The target is a bacterial DUF2849 domain-containing protein, and the sequence here may be a single domain of it. The site combines one face of a helix with nearby strands and loops.

Target sequence: MTTEKGKALTANRLDDGLVVFLTRSGDWSPRIDDAAVAQEAEAASALEARGHAAEAGNLVTDAYLIDVERVDGRVRPSHIRERIRTLGPTVRTDLGKQAEGAGGGFQATAP

Starting minibinder, 78 residues: SAAEVYRKLERVMELSEELMRLARRQGATEGIAGIFRQDGRDAREFLEANGPESPDARELVDDTLREFEKQAAARRRR

The target's helix presents Ile80, Arg81, Ile84 and Arg85, while its strands and loops supply Asn12, Leu14, Gly17, Asp62, Tyr64, His79 and Arg92, among others. The binder meets them mainly through helices 2 and 3. All structures here are computed, and every verdict on binding is a prediction from a modeled interface, not a measurement. Each mutant alters the binder and is compared with the parent sequence, meaning the best design up to that point.

The first mutant is p.Glu67Ile in helix 3, where the glutamate rests against target Arg81. The result is a large predicted gain, and it becomes the parent sequence. Ile67 packs against both Tyr64 and Arg81 of the target, which suggests that the ring and the arginine's aliphatic stem suit a nonpolar partner. The pose also shifts: binder Asp39 gains a salt bridge to target Arg85, binder Thr64 gains a hydrogen bond to target Arg81, and binder Phe46 leaves target Ile84.

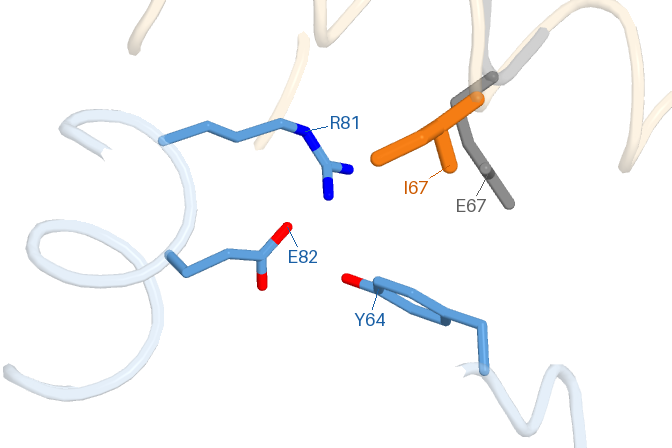
p.Glu67Ile beside target Tyr64, Arg81 and Glu82, with the old side chain gray, the new one orange and target residues blue. Only one of the repeated predictions is pictured each time, with dashes for its possible hydrogen bonds; the discussion ignores those that don't recur across predictions.

In helix 2, p.Asp42Pro replaces an aspartate that lies against target Ile84 and forms a salt bridge with target Arg92. This mutant is predicted to bind much worse, and it cannot be placed reliably on the target. Proline removes the charge and lacks the backbone NH a helix uses for hydrogen bonding, so either effect could be responsible.

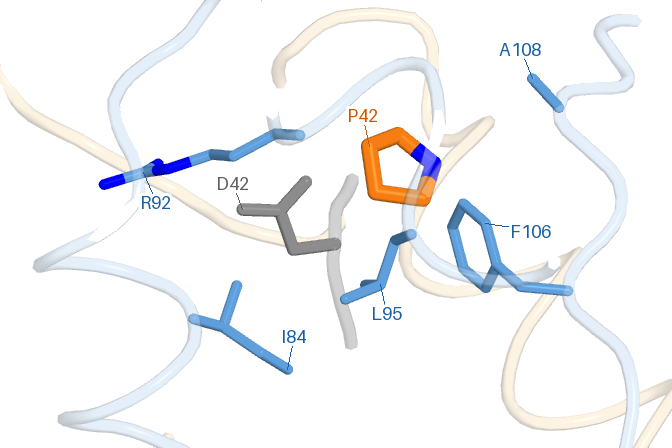
p.Asp42Pro overlaid on the parent's pose, near target Ile84, Arg92 and Phe106.

Binder Glu59, in helix 3, hydrogen-bonds to target His79 and leans on target Ile80. Reversing its charge with p.Glu59Arg is predicted to be very harmful. No trustworthy pose emerges, but arginine is plausibly a poor substitute for a hydrogen-bond acceptor, particularly near an arginine-rich surface.

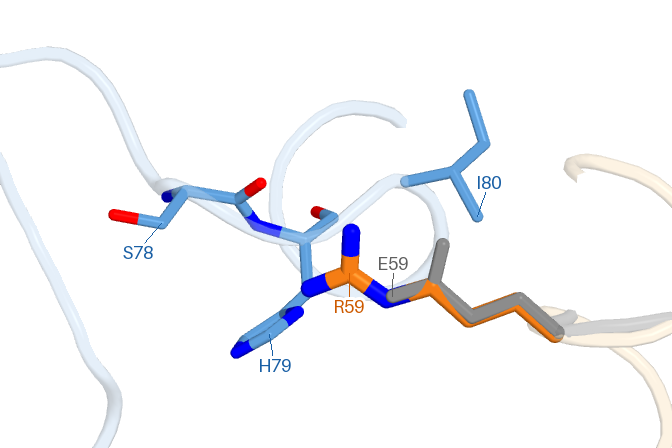
p.Glu59Arg overlaid on the parent's pose, with target Ser78, His79 and Ile80.

The change p.Asp42Trp puts a large aromatic in place of the aspartate that contacts target Ile84 and Arg92. A large predicted loss follows. The tryptophan covers target Ile84, Arg85 and Arg92, and binder Asp56 picks up target Ile80, but the salt bridge is gone. Extra packing apparently cannot replace that charge pair, which proline also lacks.

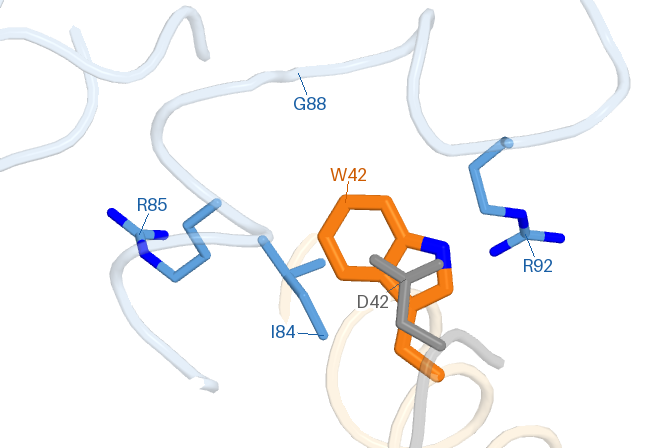
p.Asp42Trp among target Ile84, Arg85, Gly88 and Arg92.

With p.Glu59Asp, the side chain that reaches target His79 and Ile80 keeps its charge and is shortened by one methylene. It is predicted to bind worse. Asp59 only grazes target Ile80 and makes no hydrogen bond to the histidine. The loss is milder than with arginine, so charge and reach probably both count.

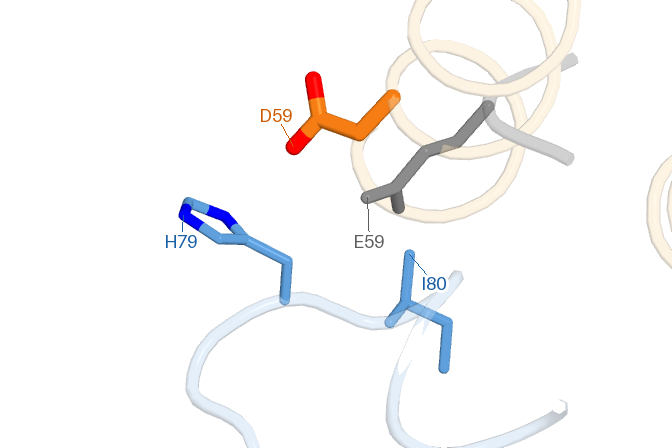
p.Glu59Asp next to target His79 and Ile80.

Binder Phe36 in helix 2 makes only glancing contact with target Asp62, and p.Phe36Tyr adds a hydroxyl to its ring. This is predicted to bind much better and is carried forward. Tyr36 both packs against target Asp62 and hydrogen-bonds to it, although binder Arg75 loses its salt bridge to that residue. The likely benefit is a donor held on a rigid ring within reach of the carboxylate.

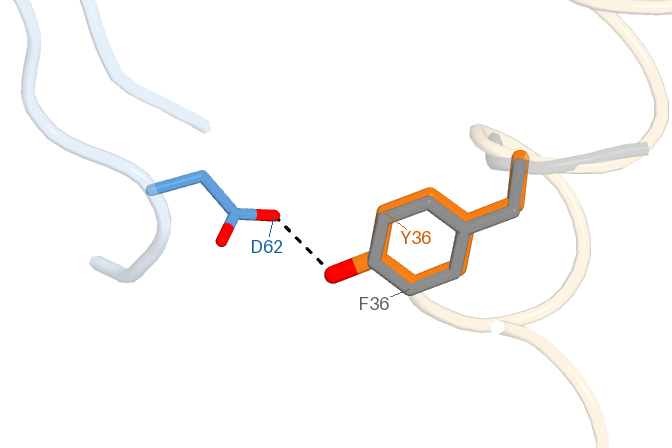
p.Phe36Tyr next to target Asp62.

In helix 3, p.Thr64Tyr swaps out the threonine that hydrogen-bonds to target Arg81. The predicted loss is large. The binder's new tyrosine lies against that arginine without the hydrogen bond, and binder Asp39 loses its packing and salt bridge with target Arg85. Both side chains carry a hydroxyl, but tyrosine presumably holds it too far out and disturbs the neighboring charge pairs.

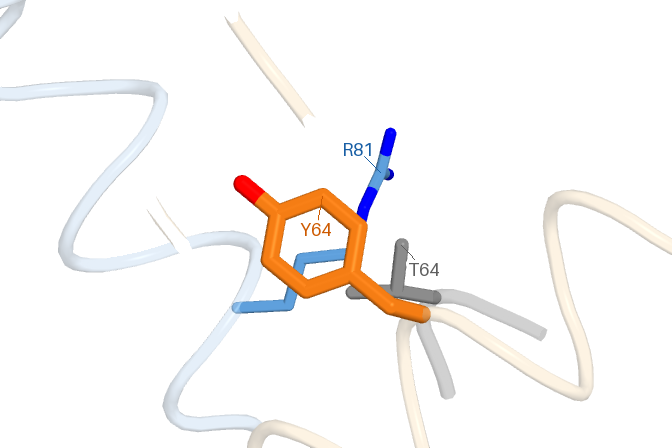
The binder change p.Thr64Tyr beside target Arg81.

Nearby, p.Leu60Asp puts an acid where leucine sits against target Arg81 and Ile84. It is predicted to be very harmful, and the modeled complex is too uncertain to read contacts from. Even with an arginine close by, losing nonpolar packing and stripping water from a carboxylate is probably costly.

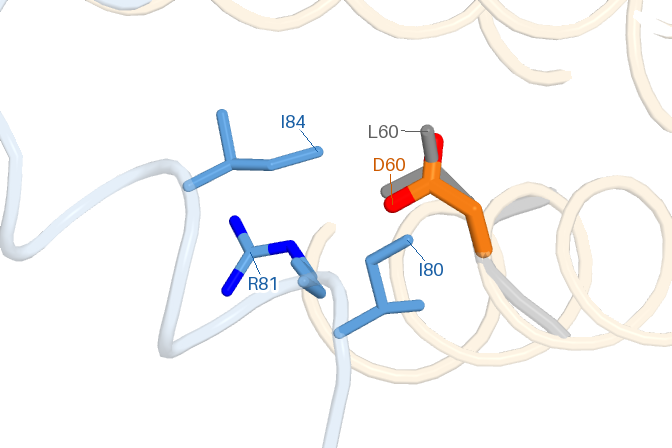
p.Leu60Asp overlaid on the parent's pose, with target Ile80, Arg81 and Ile84.

Binder Gly31, early in helix 2, brushes target Asp16 and Gly17. Adding a methyl group through p.Gly31Ala is predicted to be harmless but no real help, so the parent sequence keeps glycine. Ala31 settles against target Asp16 while binder Gln38 loses contact with target Arg92, and the two effects may cancel.

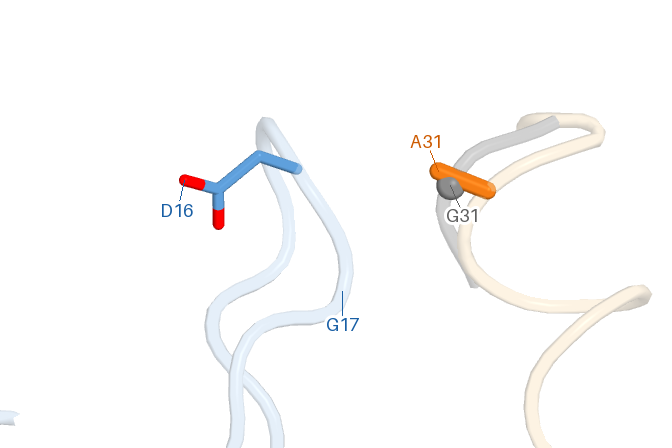
p.Gly31Ala beside target Asp16 and Gly17.

The mutant p.Gln38Glu turns the helix 2 amide resting on target Arg92 into an acid of similar size. It is predicted to bind much worse, with no dependable pose to explain why. One possibility is that another negative charge is unwelcome so close to binder Asp39 and Asp42.

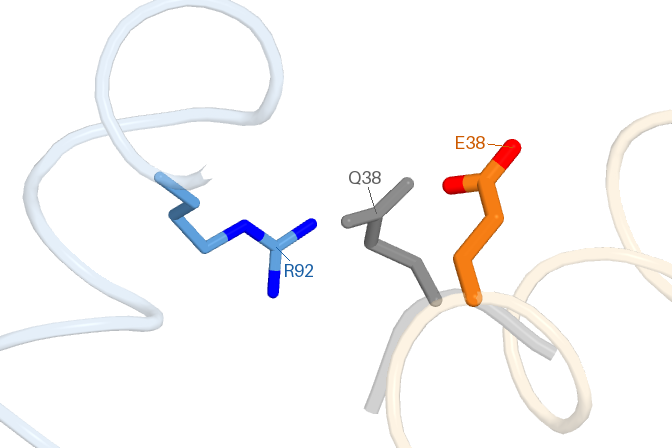
p.Gln38Glu overlaid on the parent's pose, next to target Arg92.

In helix 3, p.Gln71Asn shortens a glutamine that packs against target Asp62. This brings a large predicted loss and leaves the binder's placement uncertain. Asparagine may fall short of the target, and it is also less favorable in a helix.

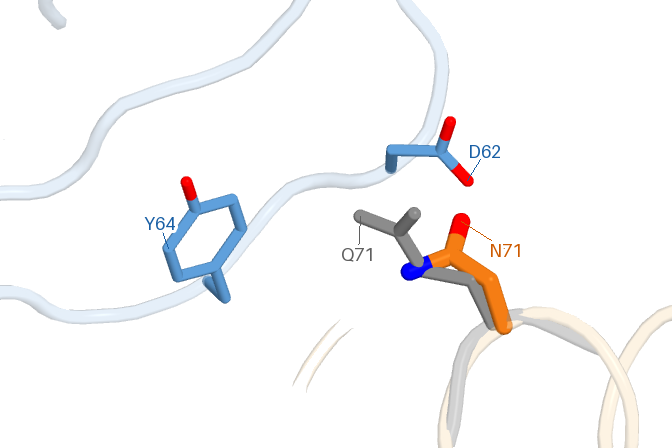
p.Gln71Asn overlaid on the parent's pose, with target Asp62 and Tyr64.

The change p.Ile67Trp enlarges the nonpolar residue sitting on target Tyr64 and Arg81. It is predicted to be strongly harmful. Trp67 keeps both partners, but binder Tyr36 loses its packing with target Asp62, and binder Asp39 loses its packing and salt bridge with target Arg85. The position seems to suit a compact hydrophobe, with glutamate too polar and tryptophan too bulky.

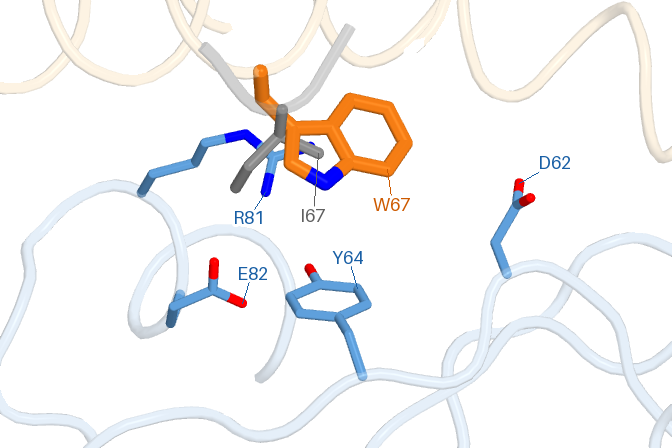
p.Ile67Trp among target Asp62, Tyr64, Arg81 and Glu82.

Near the start of helix 3, binder Asp56 contacts target Ile80, and p.Asp56Trp offers that isoleucine an aromatic neighbor. The outcome is a large predicted loss. Without a reliable pose, contacts cannot explain it, though the indole may not fit, and an acid often stabilizes a helix's first turn.

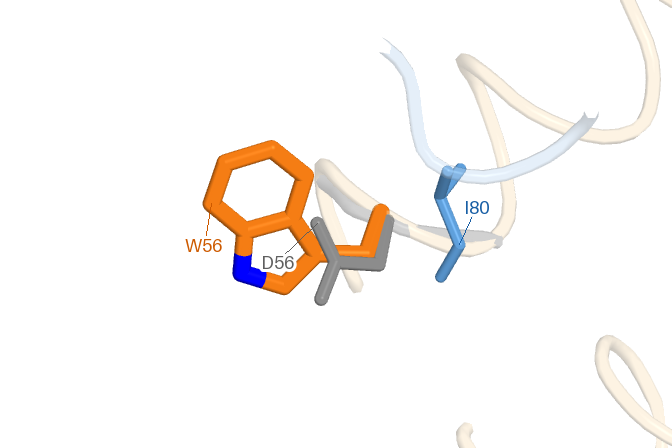
p.Asp56Trp overlaid on the parent's pose, beside target Ile80.

With p.Glu59Tyr, a phenol replaces the carboxylate that hydrogen-bonds to target His79 alongside target Ile80. This mutant is predicted to bind far worse, and no convincing binding mode is found. Taken with arginine and aspartate, it suggests that the position needs a negative charge at glutamate's length.

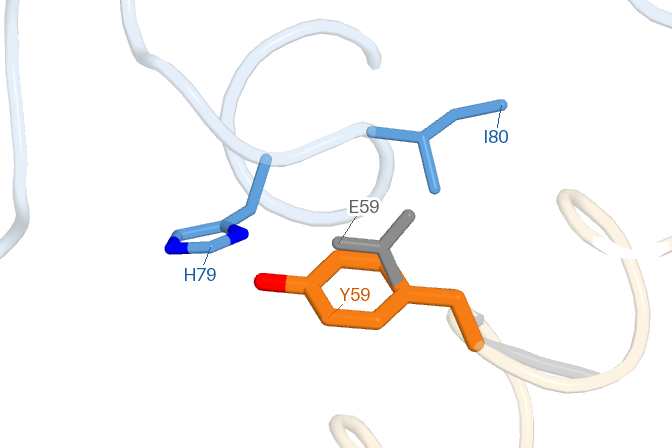
p.Glu59Tyr overlaid on the parent's pose, with target His79 and Ile80.

In helix 2, p.Ile35Ser puts a small polar residue where isoleucine presses on target Asn12 and Gly17. It gives a predicted gain and joins the parent sequence. Ser35 hardly contacts those two residues, but binder Ile32 now packs against both. Removing bulk probably lets the preceding helical turn settle onto the target.

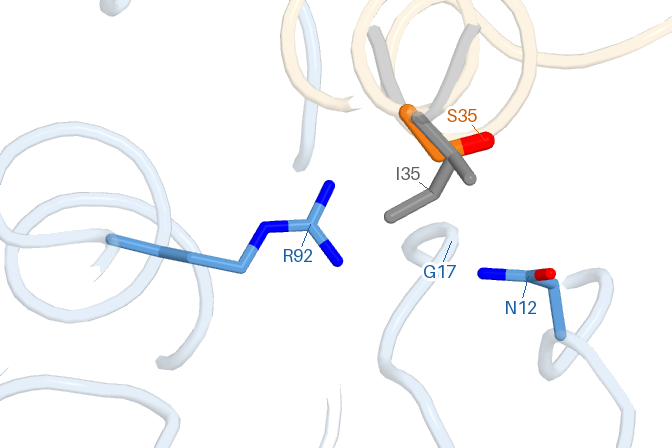
p.Ile35Ser with the earlier binder overlaid on the new pose, near target Asn12, Gly17 and Arg92.

On this serine-bearing parent sequence, p.Gly31Ala replaces a glycine that skims target Asp16, Gly17 and Gly103. Here it is predicted to be very harmful, and the pose is unreliable. The two alanine mutants differ only at binder position 35, so the repacking around serine may have used up the room for a methyl group. A change tolerated in one background need not be tolerated in another.

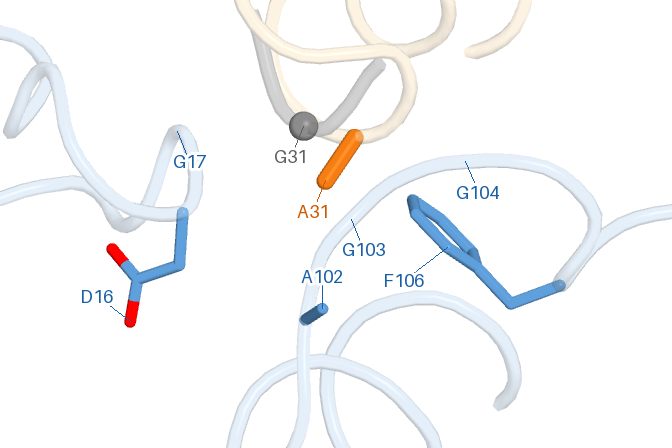
p.Gly31Ala overlaid on the parent's pose, near target Asp16, Gly17, Gly103 and Phe106.

The best design overall is p.Ile35Ser + p.Phe36Tyr + p.Glu67Ile, which is predicted to bind much better than the starting minibinder.

Final sequence: SAAEVYRKLERVMELSEELMRLARRQGATEGIAGSYRQDGRDAREFLEANGPESPDARELVDDTLRIFEKQAAARRRR

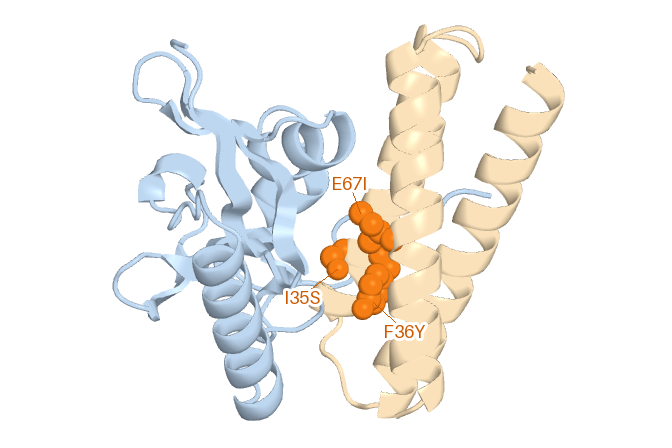
The whole final complex, with the target pale blue, the binder pale orange and the side chains that differ from the start as orange spheres.

For this target, the predictions favor precisely placed acids facing its basic residues. Binder Asp39 pairs with target Arg81, Arg85 and Arg92, binder Asp42 pairs with target Arg92, and binder Glu59 reaches target His79. They also favor medium-sized hydrophobes, with binder Leu60 on target Arg81 and Ile84, and binder Ile67 on target Tyr64 and Arg81. Neutral polar side chains complete this face: binder Tyr36 and Gln71 at target Asp62, binder Thr64 at target Arg81, and binder Gln38 at target Arg92 and Gln107.

Around target Asn12, Leu14 and Gly17, the preferred arrangement is binder Ile32 doing the packing with small Gly31 and Ser35 beside it, while binder Thr29 hydrogen-bonds to the backbone of target Leu14. The roles of binder Thr29, Ile32 and Asp39 rest on modeled contacts alone, since none is varied. The predictions argue against proline in place of binder Asp42, bulky aromatics at binder positions 42, 56, 59, 64 and 67, new acids at 38 and 60, a positive charge at 59, and shorter side chains at 59 and 71.